A binder for this Streptomyces anti-sigma factor antagonist faces a mixed chemical problem. The site is mostly helical, and its oily side chains lie among polar and charged ones. Covering the former sheds water favorably, while covering the latter can cost hydrogen bonds.

The target sequence: MVKTRAGHALVAVFHGEMDYLTGPMFRTEFLSLLDSGDRFVVLDVAGVPFCDSAGLNALLAAHRHAKEIGAELVLAALPEQLRQLLRITGVDEIIDIYDSAQEAAAAADG

The starting design, a 63-residue minibinder: GLEEKAETYKKIGQVHANFLKKVAEIIREAKEKGFSDDEIFDRIEDAKDYFLKQVDELMALLQ

A model of the two together, with the target as the first chain:
């Protein structure tokens, strides 16, 4: 992952499929990012063209951890497959989603 | 053989689909009954443990 700070937000850019094989690595990176002490974290997933149930679990685990520590975790730039996955499961009503990392970072300031 | 590996991949896909249906059911029920986010996550975690264990077993057959 590549990290950049934008105002009050930490933006982390991810690439690759988020699936049964990679899900544990993504989960570890998400949790490490949250434990860095930043209070508003944006996961930029433009580079994540596919996500299965293991990937969904990694996202949900990260969201739960963010709530436990009082941080906000949001998603940005969802590719279509991931957008449909979150819509079908209703997870898009649990995790906040932005069209771009720039829009998410603006929300952290306001 | 190849046919057994193809059937195993089909079963893995079915397990993934069933997990997603379960997550949707949990979230729908939570909205209807007013469950807290913590309660939603607990139920999803239980489902995750069940379905991912099945995927682990099926993946082991593929090496």
């Amino acid at each position: 992952m590549v990290k950049t700070r934008a105002g009050h937000a930490l933006v982390a850019v991810f690439h690759g499929e988020m699936d049964y094989l990679t899900g544990p690595m993504f989960r570890t990176e998400f949790l490490s990012l949250l434990d860095s002490g930043d209070r508003f974290v944006v996961l930029d997933v433009a580079g994540v063209p596919f996500c299965d149930s293991a990937g969904l679990n990694a996202l949900l685990a990260a969201h739960r951890h963010a709530k436990e520590i009082g941080a906000e975790l949001v998603l940005a730039a969802l590719p279509e497959q991931l957008r449909q996955l979150l819509r079908i499961t209703g997870v898009d009503e649990i995790i906040d989603i932005y069209d771009s990392a720039q829009e998410a970072a603006a929300a952290a300031d306001g | 053989g190849l046919e057994e590996k193809a059937e195993t991949y089909k079963k893995i896909g079915q397990v993934h689909a069933n997990f997603l249906k379960k997550v949707a059911e949990i979230i729908r029920e939570a909205k209807e009954k007013g469950f807290s986010d913590d309660e939603i996550f607990d139920r999803i975690e239980d489902a995750k443990d069940y379905f991912l264990k099945q995927v682990d077993e099926l993946m082991a057959l593929l090496q």

Every structure and every change in binding described here is predicted, not measured.

## Mutant 1: F41S

Q: If F41S were built, would it beat the starting design?

A: Probably not; it is predicted to fall far short. On the binder's second helix, F41 rests against the target's H63, R64 and I94. Serine is presumably too small to cover that patch, and no reliable bound structure emerges.

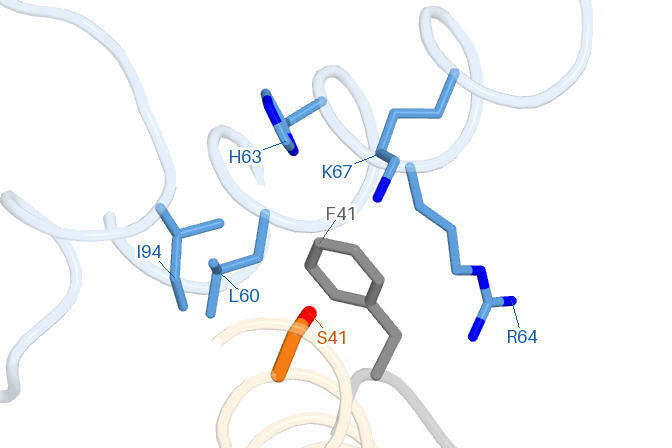
F41S, with the old side chain in gray, the new one in orange, and target residues including H63, R64 and I94 in blue. Throughout, dashed lines are the polar contacts of just the one model drawn; only those that persist from model to model count as bonds in the text.

## Mutant 2: V55F

Q: Consider V55F. Does it raise, lower or preserve binding?

A: It preserves predicted binding. The binder's V55, on helix 2, packs against target Y20, whereas phenylalanine only grazes target S53. The larger side chain brings no clear benefit, so valine stays.

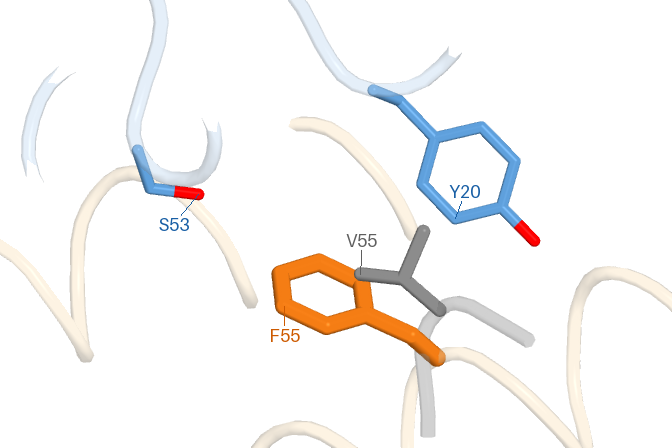
V55F with target Y20 and S53.

## Mutant 3: L52D

Q: What happens when the binder carries L52D?

A: Binding is expected to stay level. Neither leucine nor aspartate makes a lasting target contact from this helix 2 position, which may be why a charge is tolerated. The edit is not kept.

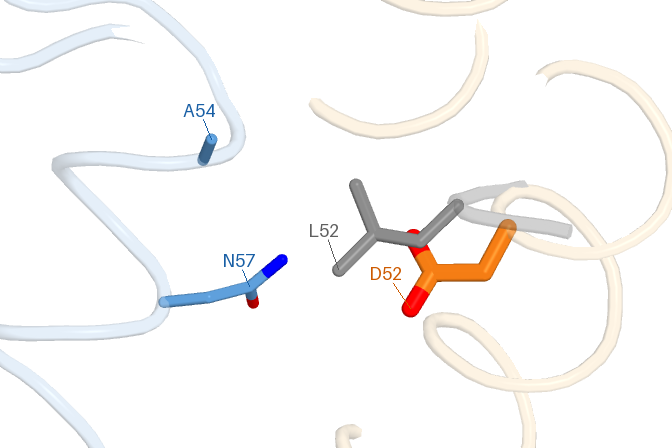
L52D with target A54 and N57.

## Mutant 4: F41H

Q: Is F41H expected to keep, gain or lose binding?

A: Likely to keep it. Histidine gives up target I94 but lies against L60 and R64 and hydrogen-bonds to H63, while binder F51 picks up target S53. Another flat ring seems able to stand in for phenylalanine, though a tie leaves F41 in place.

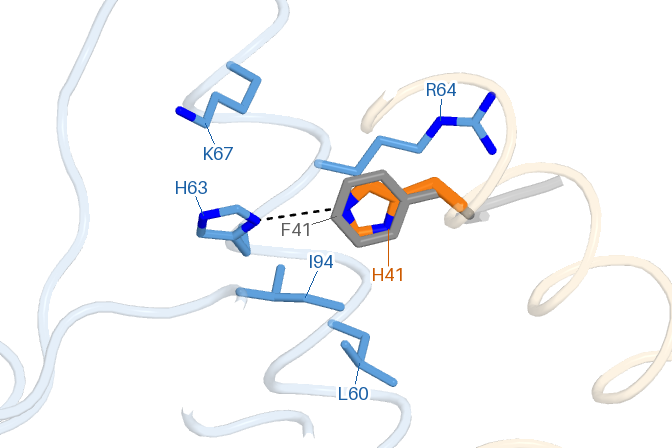
F41H among target L60, H63, R64 and I94.

## Mutant 5: F19Q

Q: Is F19Q bad news for binding?

A: Neither good nor bad, as modelled. F19, on the binder's first helix, covers target S53 and N57. Glutamine hydrogen-bonds to both and still leans on S53, apparently a fair trade on this polar patch. The starting design remains the best design so far.

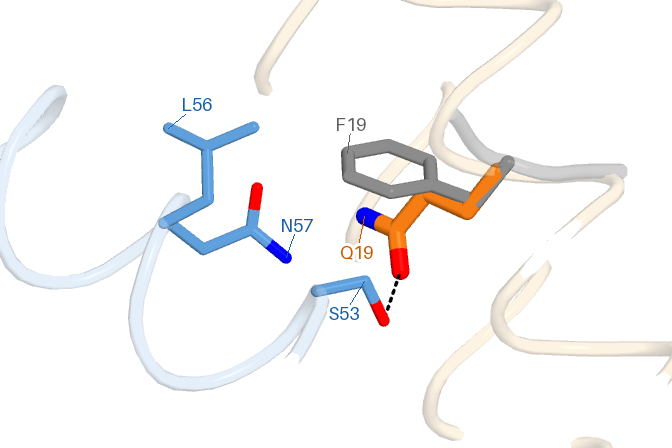
F19Q beside target S53, L56 and N57.

## Mutant 6: I27Q

Q: Would an I27Q mutant outdo the best design so far?

A: Probably not; predicted binding is much worse. From helix 1, binder I27 nestles against target G90, V91 and I94. With glutamine the binder cannot be placed with confidence, plausibly because this oily patch offers an amide little in exchange for its water.

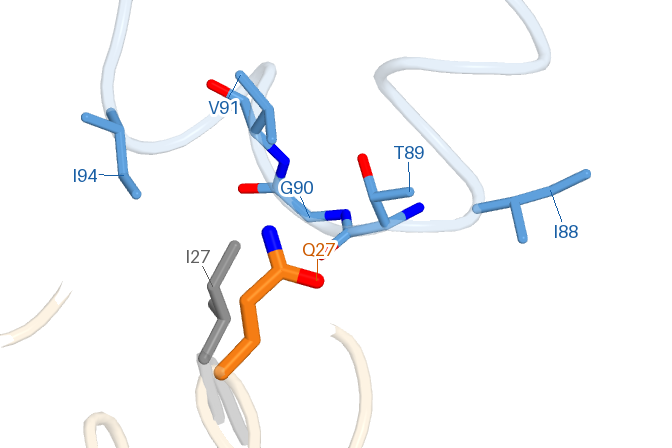
I27Q, laid onto the earlier design's pose, near target G90, V91 and I94.

## Mutant 7: F19V

Q: Take F19V. Does binding rise, fall or hold?

A: It is predicted to fall. The ring that covered target S53 and N57 is gone, and the bound arrangement becomes uncertain. Since glutamine is tolerated here, the likely trouble is valine's short, branched shape rather than the loss of aromaticity.

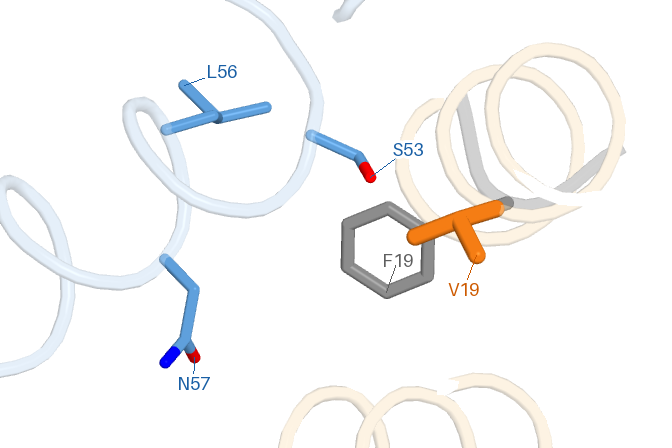
F19V beside target S53, L56 and N57.

## Mutant 8: V23Q

Q: What does V23Q do to binding?

A: Computed binding deteriorates. The binder's V23, on helix 1, only brushes target T89 and V91, yet glutamine leaves no convincing complex. A longer, polar side chain may fit poorly in these largely nonpolar surroundings.

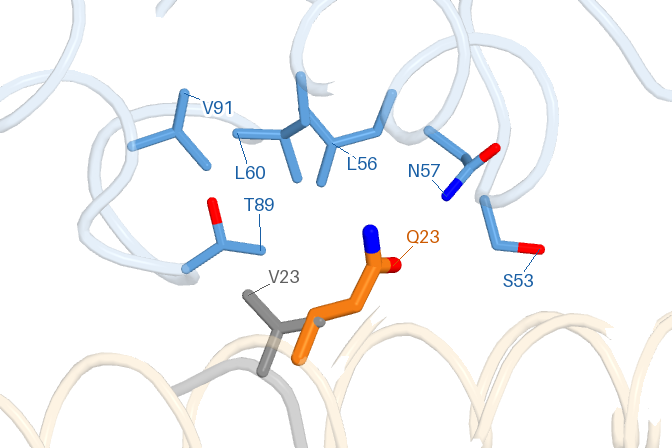
V23Q among target L56, L60, T89 and V91.

## Mutant 9: F41Q

Q: Should we expect F41Q to keep, gain or lose binding?

A: Expect a large loss. Without the ring against target H63, R64 and I94, the binder has no dependable placement. Glutamine can form hydrogen bonds as histidine does, so histidine's tie probably owes more to its ring.

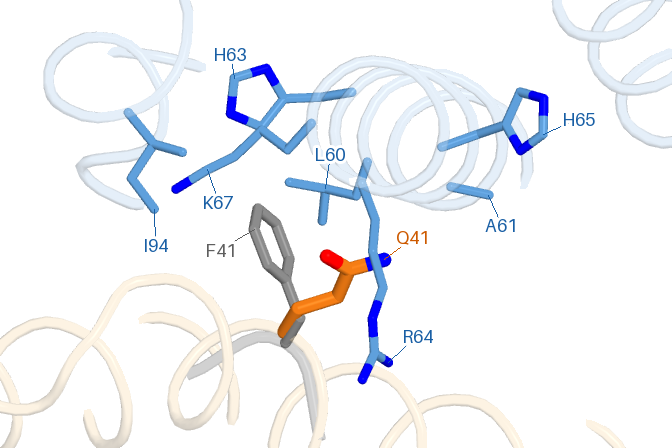
F41Q, overlaid on the earlier design's pose, with target H63, R64 and I94.

## Mutant 10: H16T

Q: Does H16T spell trouble for binding?

A: Yes, the prediction is worse. Binder H16, on helix 1, both touches and hydrogen-bonds to target S53. Threonine has a hydroxyl but may lack the reach to do the same, and how this mutant would dock is unclear.

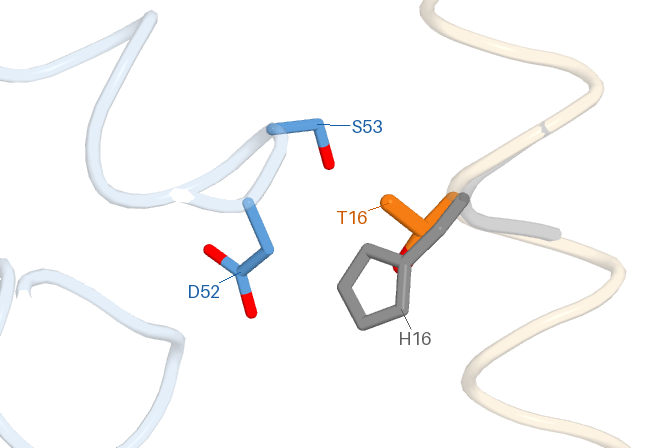
H16T next to target D52 and S53.

## Mutant 11: L20F

Q: If L20F were made, would it beat the best design so far, still the starting one?

A: Most likely yes; predicted binding improves. On helix 1, binder L20 contacts target S53, L85 and T89. Phenylalanine keeps these and also reaches D52 and L56, suggesting that the broader ring fills space leucine leaves open. L20F is carried forward.

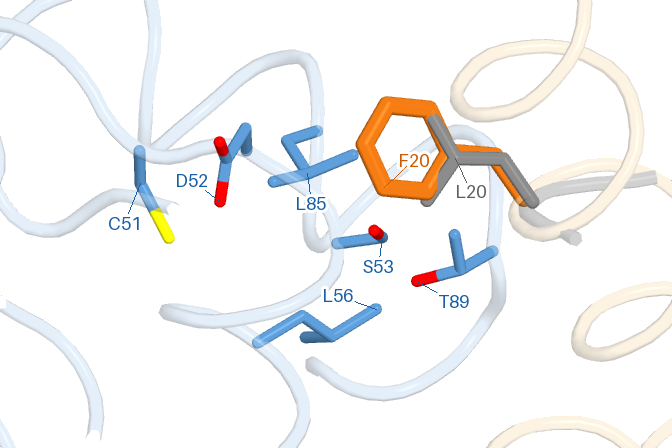
L20F among target D52, S53, L56, L85 and T89.

## Mutant 12: A24L

Q: Consider adding A24L to the L20F design. Does it raise, lower or preserve binding?

A: It lowers modelled binding. Binder A24, on helix 1, sits against target T89. Leucine retains that contact and adds a hydrogen bond between their backbones, so the contacts do not explain the loss. Alanine stays.

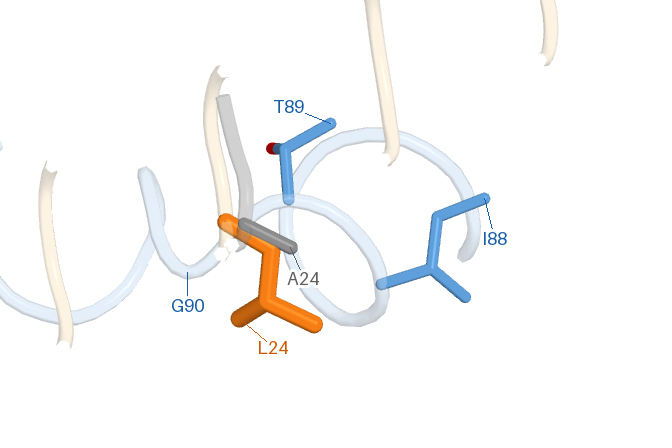
A24L near target I88, T89 and G90.

## Mutant 13: F41K

Q: What happens to binding with F41K?

A: It is predicted to deteriorate sharply. In the best design so far, binder F41 lies against target H63 and R64; with lysine, no trustworthy complex appears. Losing the ring and bringing a positive charge toward target R64 and K67 may both contribute.

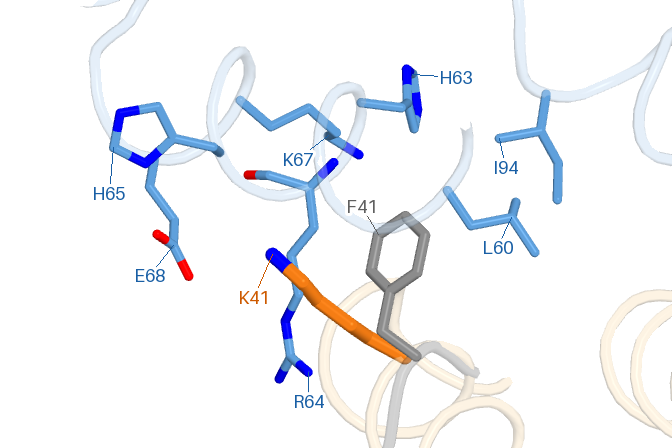
F41K, laid onto the earlier design's pose, with target H63, R64 and K67.

## Mutant 14: K48G

Q: Is K48G likely to keep, gain or lose binding?

A: It is expected to gain a great deal. Binder K48, on helix 2, touches target N57 but holds its positive charge close to target R27. Glycine only skims N57. Elsewhere, binder E45 gains a salt bridge to target R64, and binder F19 and L52 meet target L56 and S53 respectively, while binder V23 loses target T89.

Relief from charge repulsion is a plausible cause, though removing bulk may also let the helices settle differently. K48G joins L20F in the best design so far.

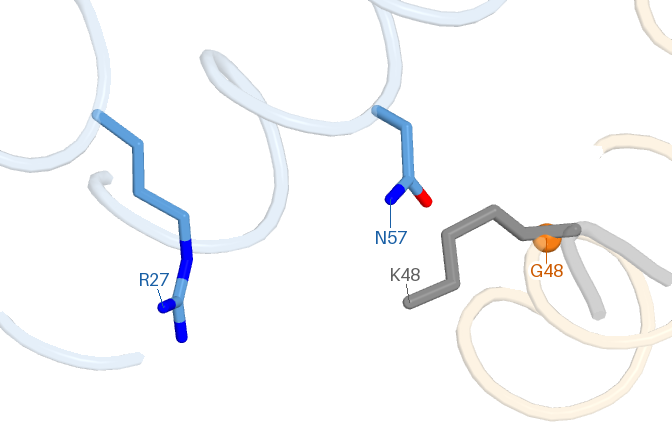
K48G with target R27 and N57.

## Mutant 15: F51T

Q: Is F51T bad news for the binder?

A: No, it is predicted to be neutral. Binder F51, on helix 2, has no persistent target contact, and threonine makes only glancing contact with target S53. Neighboring binder L52 lets go of target S53 and N57 at no evident cost. The edit is not kept.

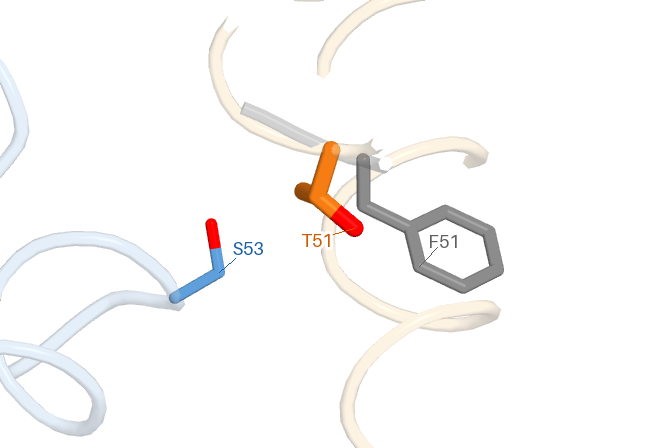
F51T near target S53.

## Mutant 16: V55L

Q: Assuming V55L were built, would it beat the best design so far?

A: Most likely yes; computed binding is better. Leucine packs against target Y20 just as valine does. Binder V23 gains target L60, while binder L52 loses target S53 and N57. Leucine may fit the tyrosine better than the shorter valine or the bulkier phenylalanine tried in the starting design, but the contacts alone do not settle this. V55L is kept.

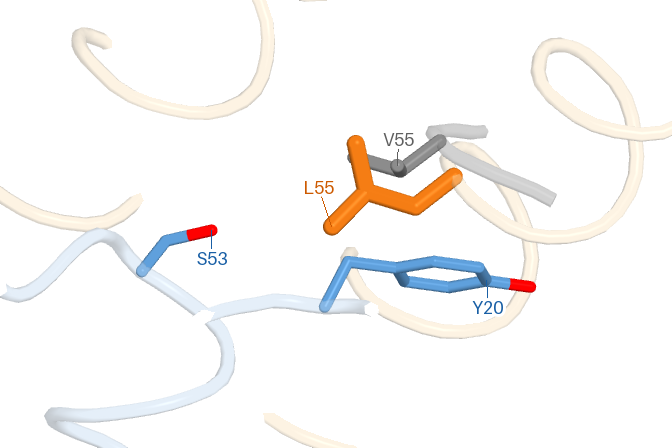
V55L with target Y20 and S53.

## What this target wants

The best design overall is L20F+K48G+V55L, with a confidently modelled interface and far better predicted binding than the start.

Its sequence: GLEEKAETYKKIGQVHANFFKKVAEIIREAKEKGFSDDEIFDRIEDAGDYFLKQLDELMALLQ

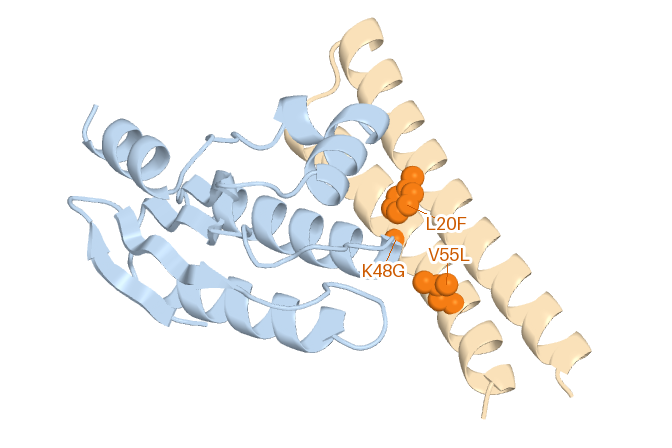
The final complex, with the target in pale blue, the binder in pale orange, and side chains that differ from the start as orange spheres.

On the binder's first helix, the predictions favor a broad ring at position 20, against target L56, L85 and T89, and nonpolar side chains at 23 and 27, facing target L60 and V91. They prefer histidine to threonine at 16 and alanine to leucine at 24. Position 19 seems to need reach, accepting phenylalanine or glutamine but suffering with valine.

On the second helix, they favor a flat ring at 41 against target H63 and R64, glycine at 48, and leucine at 55 beside target Y20, which binder D56 and M59 also contact. Positions 51 and 52 tolerate the edits tried. Modelled salt bridges, not tested by direct edits, link binder K31 to target E93, binder D37 to target K67, and binder D42 and E45 to target R64.

Above all, the predictions argue against losing the binder's ring at 41, putting polar glutamine at 23 or 27, and leaving a lysine at 48 beside the target's positively charged R27.